# Mutations in a nanobody directed at a *Reinekea* PilZ domain

The target was a PilZ domain-containing protein from *Reinekea*.

Target sequence: MDDDQRQHPRTPIKMIVQMTLDQGQGLRVETRDISNGGIGIHRPTTPVTDWCVGMKVQAKIVGLPIEGPELTLSVVNISAARIGLKIL

Starting nanobody, numbered sequentially along the chain: QVQLQESGGGLVQAGGSLRLSCTVSGRILSNGIMGWFRQAAGKGREFVAAMSWSDGSTYHTDSVKGRFTISKDSAKNTMYLQMNSLKPEDTAVYYCAHGVLLSSRRKLFLFLNWGQGTQVTVSS

A model of the two together, with the target as the first chain:
Amino acid sequence: MDDDQRQHPRTPIKMIVQMTLDQGQGLRVETRDISNGGIGIHRPTTPVTDWCVGMKVQAKIVGLPIEGPELTLSVVNISAARIGLKIL
Amino acid sequence: QVQLQESGGGLVQAGGSLRLSCTVSGRILSNGIMGWFRQAAGKGREFVAAMSWSDGSTYHTDSVKGRFTISKDSAKNTMYLQMNSLKPEDTAVYYCAHGVLLSSRRKLFLFLNWGQGTQVTVSS
């Protein structure tokens, strides 16, 4: 993914995100990068859902020394390897 | 991995000043946030102040605004907390923390690494 044309630079970082999808399905994904207002995840290899732009998910970053915030995320881009999410 | 070491705590009279230091070993993330928290005996850990490492923006809890100043020395990979006009209620173990900015608009931070803490005791 292009890194120099973005409004907010991406920081590579690996964290585990617990997601809850529209129908209540739980999904754990790994972040690829974080930016101001955005989270990139590695696209899951297991077909749990059909990802689409505008799709909203609930999420929490897990495995931290102090619990992270509850997040509402919206899918803003989709590629073969990466899903881009906006923090609402 | 980022490791953090606080120093500069001690005993000080009310109205006095103290400067805490947090030395960072390892790489501070480009979207990094450095913060100070404190924990008084028998209480939860509370936010004191934070600084965006990239642009220097600072955040302070209301009870310390105007008295505490967060700053950095990038050449030494060190963050400081200058504490002035200290009060007995500032007595606590002070922790530095490193994390990432999730959203500046939402003022959301995510803290990943913590120091061991340094005791500050303010006598009346």

All structures and binding effects described here were computed, and none was measured.

## The CDR3 and CDR1 contacts

Step 1 introduced L102G and R106Y into CDR3, and the variant was far inferior by the score. In the parent, the starting design, L102 lay against target I34 and P69 and made a main-chain hydrogen bond with target G37. Binder R106 rested on target L88 and hydrogen-bonded to its backbone. The variant could not be placed reliably, perhaps because glycine removed a hydrophobic anchor or tyrosine could not reproduce the arginine's bond.

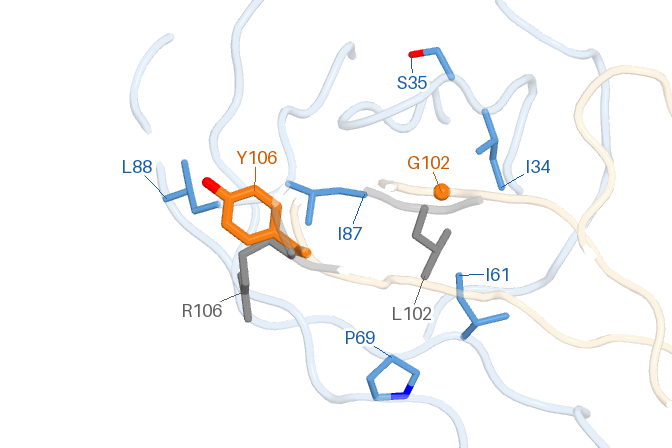
L102G and R106Y near target I34, P69 and L88, with old side chains gray, new ones orange and target residues blue. In every panel, a dashed line is a polar contact in that particular model; some don't hold up in repeat predictions, and the text doesn't count them.

Step 2 paired L29Y in CDR1 with L112E in CDR3, and the modelled interaction got stronger. The larger Y29 kept the leucine's contact with target T11 and also reached target I13. Binder L112 had only brushed target I13, M15, L64 and P65, whereas E112 settled against M15. Binder N31 also gained a hydrogen bond to the backbone of target I34. Either mutation could have been responsible, and both were carried forward.

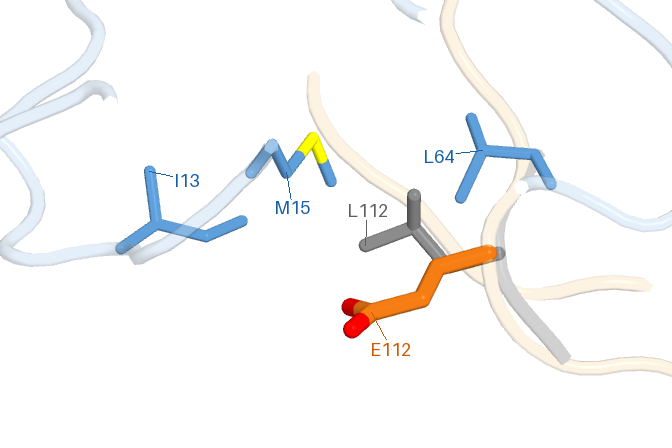
L112E beside target I13, M15 and L64.

In step 3, Y29R, S30R and N31I together made the modelled interaction much weaker, leaving no dependable pose. The parent's Y29 had covered target T11 and I13, its S30 and N31 had hydrogen-bonded to T11, and N31 had also bonded to the backbone of target I34. Changing the ring and these small polar side chains at once may have been more than CDR1 could accommodate.

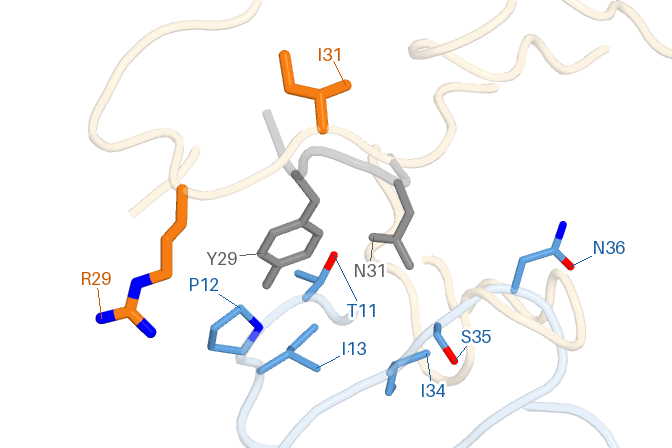
N31I and Y29R, overlaid on the parent's pose, near target T11, I13 and I34.

## CDR3 along target I34–G37 and M15

The step 4 variant, L102I with S104G, was much inferior by the score and had no trustworthy pose. Binder L102 had sat among target I34, P69 and L71, while S104 had bonded to target N36 through both backbone and side chain. Isoleucine branches closer to the backbone than leucine, and glycine lacks the hydroxyl, so either could have unsettled this stretch.

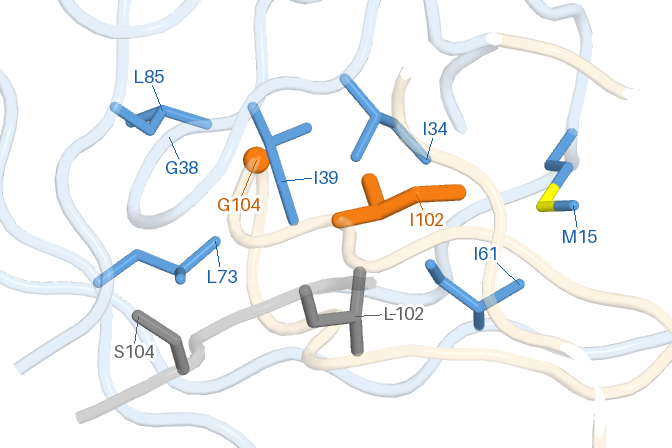
L102I and S104G, overlaid on the parent's pose, near target I34, G38, I39 and I61.

With S103L and R106F in step 5, the modelled interaction again became far weaker. Binder S103 had only skimmed target N36 and G37, where a leucine might not have had room. Phenylalanine could not supply the side-chain hydrogen bond from R106 to target L88. No reliable pose was available to separate these explanations.

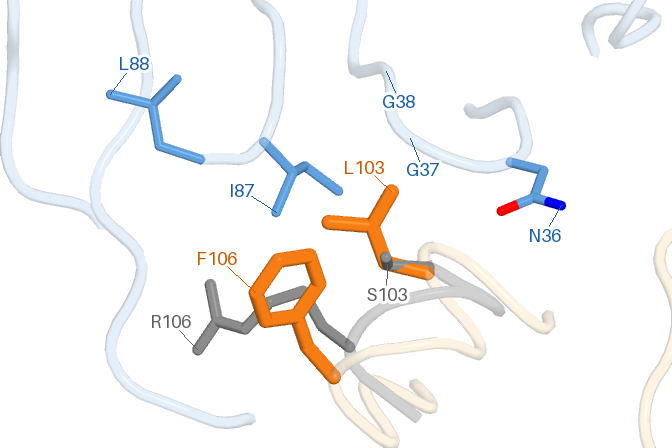
S103L and R106F, overlaid on the parent's pose, near target N36, G37 and L88.

Step 6 combined F109R and L110I, which proved far inferior by the score and left the binding position uncertain. Binder F109 had made little contact beyond grazing target P69, but L110 had nestled against target M15, I61 and L64. The new charge or the altered branching may have disturbed the fit to this nonpolar patch.

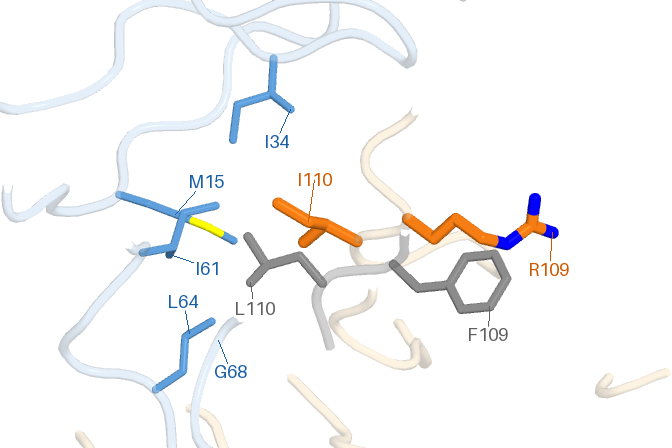
L110I and F109R near target M15, I34, I61 and L64.

L101I and E112I, in step 7, gave a design superior by the score, and it became the parent. Binder I101 lay on target N36 as the leucine had, while I112 touched target I13, M15 and L64 only lightly. Binder N31 lost its hydrogen bonds, and L110 lost contact with target M15. The contacts therefore did not explain the gain, although removing a charge beside nonpolar residues may have helped.

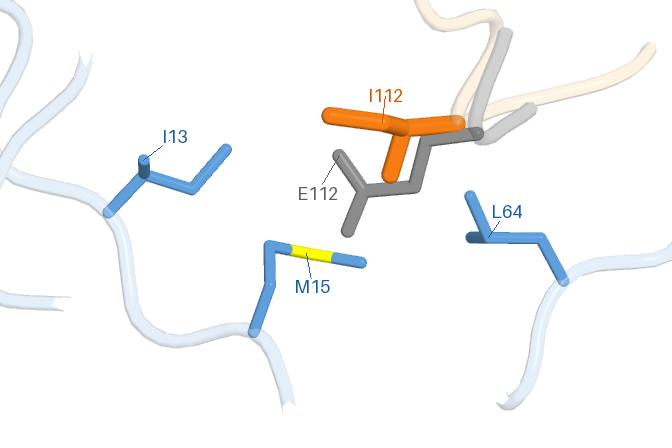
E112I beside target I13, M15 and L64.

## Around target I61, L64 and P69

Step 8 tested S30R with L110F, and the modelled interaction weakened sharply. Binder R30, like the serine, hardly touched target P9 and T11. The F110 ring kept the leucine's contacts with target I61 and L64 and added M15 and G68. However, the binder's framework lost the contacts of R45 with target I66 and W114 with target P65. In this setting, the ring may have pushed that target loop away from the framework.

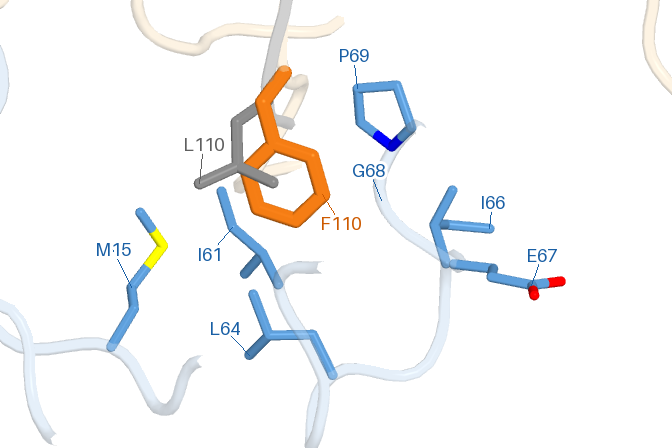
L110F among target M15, I61, L64 and G68.

In step 9, L102I and F111Y yielded a variant far inferior by the score, with no well-defined pose. The parent's L102 had fitted between target I34, P69, L71 and I87, whereas its F111 had merely grazed target L64. Reshaping the more engaged residue seemed the likelier cause, though an effect of the added hydroxyl could not be excluded.

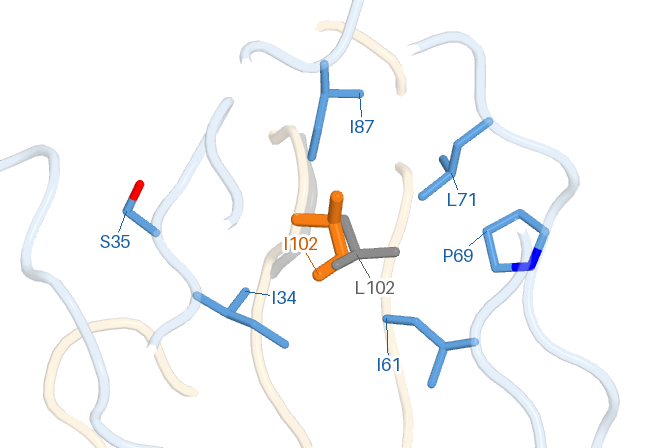
L102I, overlaid on the parent's pose, near target I34, P69, L71 and I87.

Step 10 brought I101T, L102V and S103N, and a much weaker modelled interaction. Binder T101 only brushed target N36, and N103 remained peripheral. The shorter V102 held the main-chain bond to target G37 and the contact with I87 but lost target I34, P69 and L71. Binder N31 regained its bond to target T11, which apparently did not offset the lost packing.

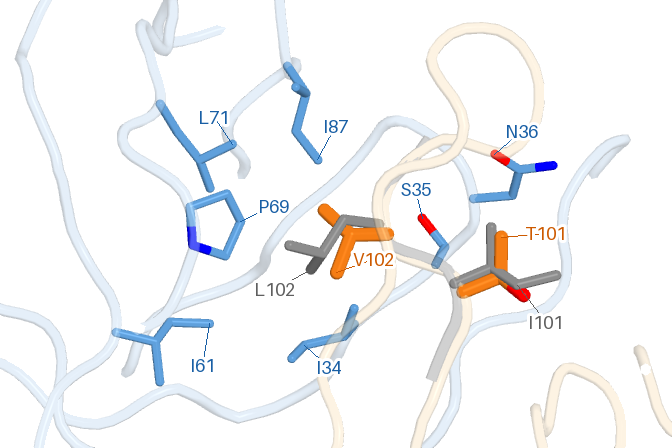
L102V and I101T near target I34, N36, P69, L71 and I87.

The S103P and I112M variant of step 11 was also far inferior by the score. Both new side chains made more contact than the old ones, P103 with target I34, N36, G38, I39 and I87, and M112 with target I13, M15 and L64. Yet binder L102 lost its bond to target G37 and its packing against I34 and P69. Proline restricts the backbone and may have pulled its neighbour out of position.

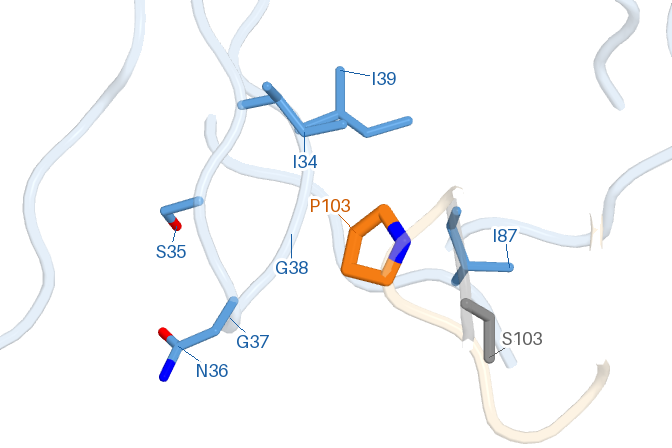
S103P beside target I34, N36, G38, I39 and I87.

For L102I with I112G, in step 12, the modelled interaction got weaker. Binder I102 preserved the bond to target G37 and the packing on I34, L71 and I87, but did not reach P69. Binder G112 retained only a slight contact with target L64, while L110 regained target M15. The missing P69 contact or the added flexibility of glycine could have accounted for the decline.

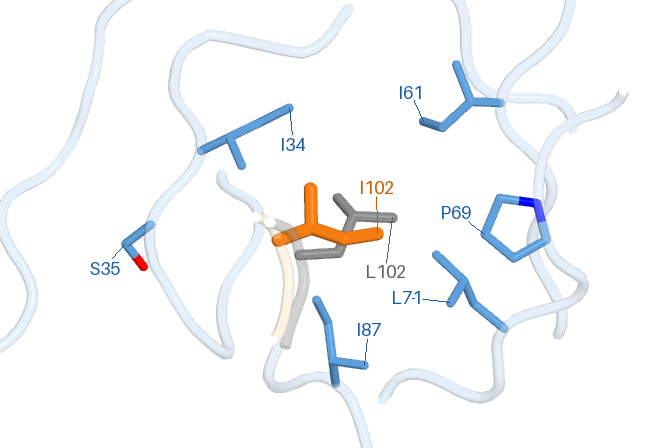
L102I among target I34, P69, L71 and I87.

Step 13 made three mutations, R105F, F109R and L110Q, and the result was far inferior by the score, without a credible pose. Binder R105 had been only loosely associated with target I87 and L88, and F109 with target P69. The clearest chemical mismatch was the polar glutamine where L110 had met target I61 and L64, although its effect was not isolated.

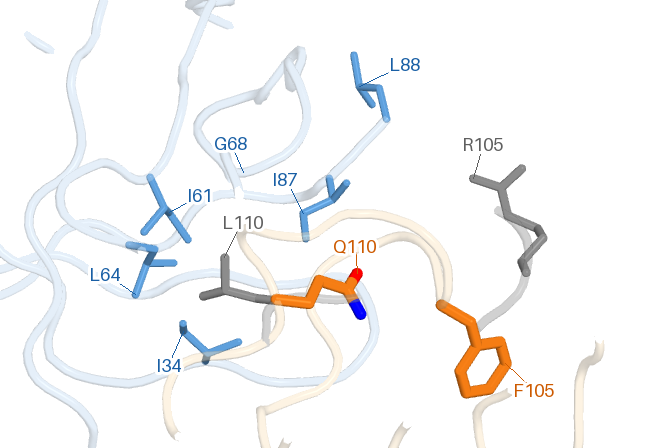
L110Q and R105F, overlaid on the parent's pose, near target I61, L64, I87 and L88.

## Around target T11, I13 and I34

V100L and L102D, in step 14, left the modelled interaction far weaker and the pose unresolved. Binder V100 had rested on target I34, and leucine kept that nonpolar character. Aspartate, by contrast, put a charge where L102 had been surrounded by target I34, P69, L71 and I87, probably a costly place to bury one.

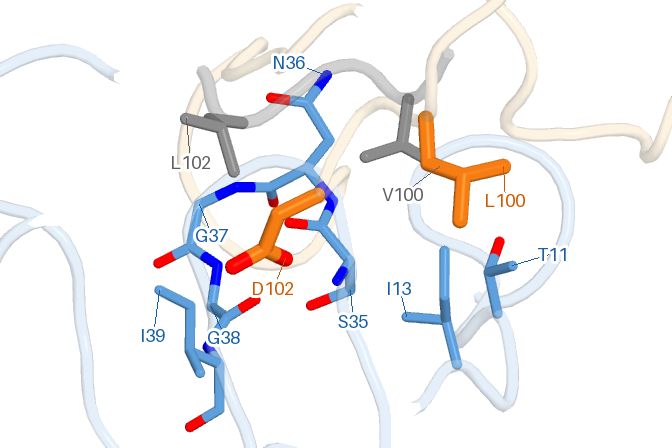
L102D and V100L, overlaid on the parent's pose, near target T11, I13, N36 and G37.

Step 15 combined Y29H with V100L and was about level with the parent by the score. Binder H29 kept target T11 but lost I13, while the longer L100 extended from target I34 to T11 and I13. The contact of binder R45 with target I66 also disappeared. Gains and losses may have cancelled, and the parent was retained.

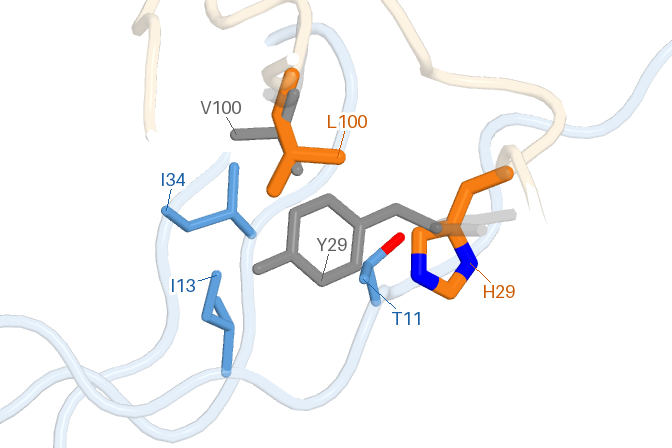
V100L and Y29H beside target T11, I13 and I34.

In step 16, L110Y and F111M weakened the modelled interaction greatly. Binder Y110 added target M15 and G68 to the leucine's contacts and hydrogen-bonded to the backbone of target I66, while M111 made no lasting contact. Binder W114 lost target P65, and L102 exchanged target I34 for I61. As in step 8, a ring lying against target G68 may have displaced the loop from the framework.

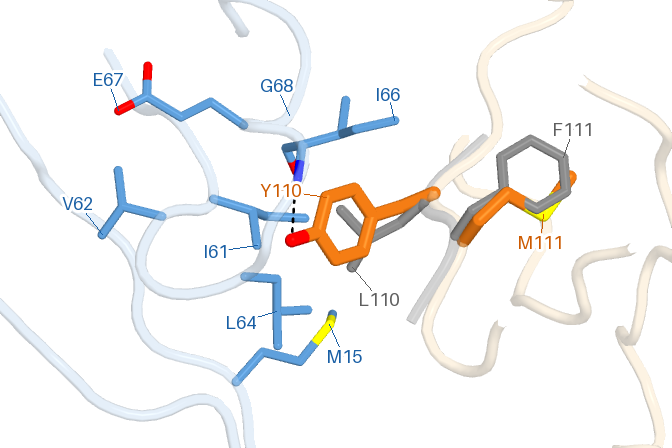
L110Y and F111M near target M15, I61, L64, I66 and G68.

The step 17 pair, Y29S and L102I, was inferior by the score. The small S29 lost target I13 and scarcely reached T11. Binder I102 kept the bond to target G37 and the packing on I34 and L71, but lost P69 and I87. Reduced packing at either site could have contributed.

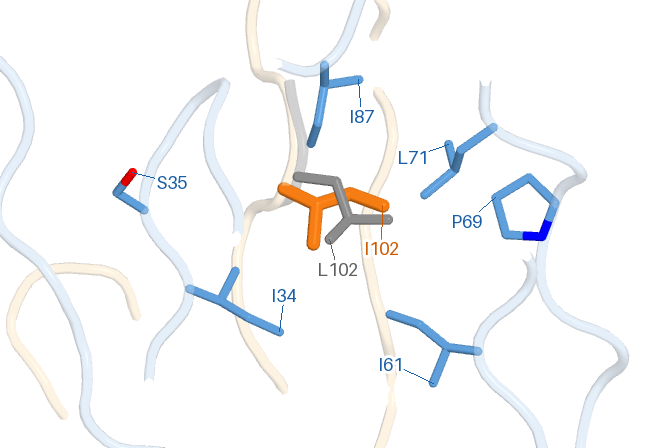
L102I near target I34, P69, L71 and I87.

Step 18 joined S30R, V100L and L110F, and the modelled interaction got stronger, so all three were kept. Binder R30 now lay on target P9, and L100 spanned target T11, I13 and I34. The F110 ring met target M15, I34, I61 and L64, while binder L102 shifted from target I34 to I61.

This variant differed from that of step 8 only by V100L, which therefore turned a large predicted loss into a gain in this background. With L100 present, the ring packed on target I34 instead of G68, and the framework contacts with target P65 and I66 survived. The leucine probably allowed the ring a better seat.

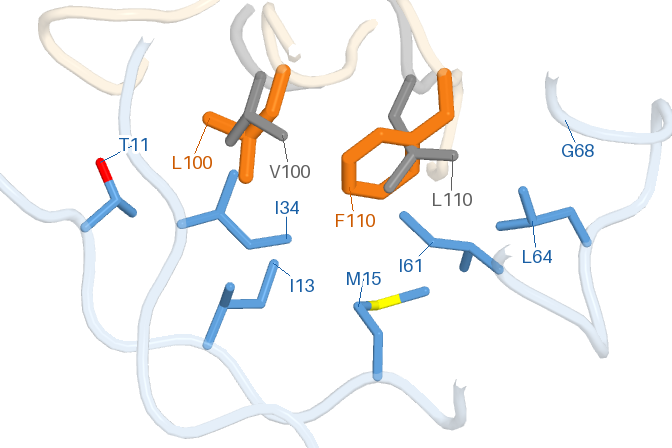
L110F and V100L among target T11, I13, M15, I34, I61 and L64.

## The resulting interface

The step 18 design was the best overall, far superior to the start by the score and with a confidently predicted interface. It carried L29Y, S30R, V100L, L101I, L110F and L112I.

Final sequence: QVQLQESGGGLVQAGGSLRLSCTVSGRIYRNGIMGWFRQAAGKGREFVAAMSWSDGSTYHTDSVKGRFTISKDSAKNTMYLQMNSLKPEDTAVYYCAHGLILSSRRKLFFFINWGQGTQVTVSS

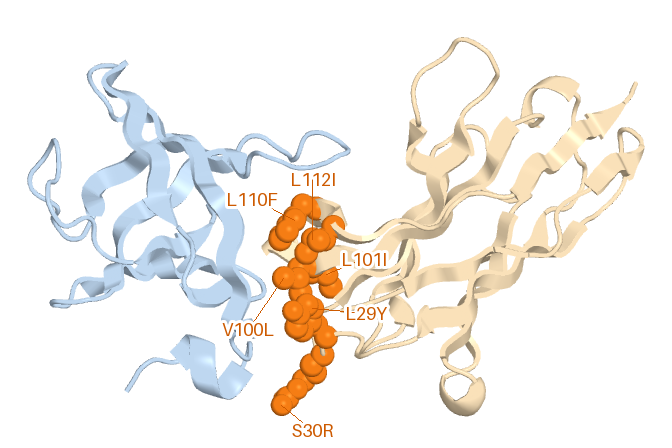
The final complex, with the target pale blue, the binder pale orange and the side chains that differ from the start as orange spheres.

The predictions favored continuous nonpolar cover of the target, anchored by binder L102 against target I61, P69, L71 and I87 and by its main-chain bond to target G37. Every variant replacing this leucine fared worse, even with isoleucine, although each carried another mutation. Binder L100 and F110 covered target I13, M15, I34 and L64, with the ring favored only in the presence of L100. In CDR1, the preferred design placed Y29 over target T11 and I13 and R30 on target P9.

At the edges, the predictions favored keeping the hydrogen bonds from binder S104 to target N36 and from R106 to target L88, a small serine at binder position 103, and framework R45 and W114 against the target's P65–I66 loop. They argued against shortening or charging binder position 102, placing glutamine at 110, and adding bulk or proline whose new contacts came at the expense of established ones.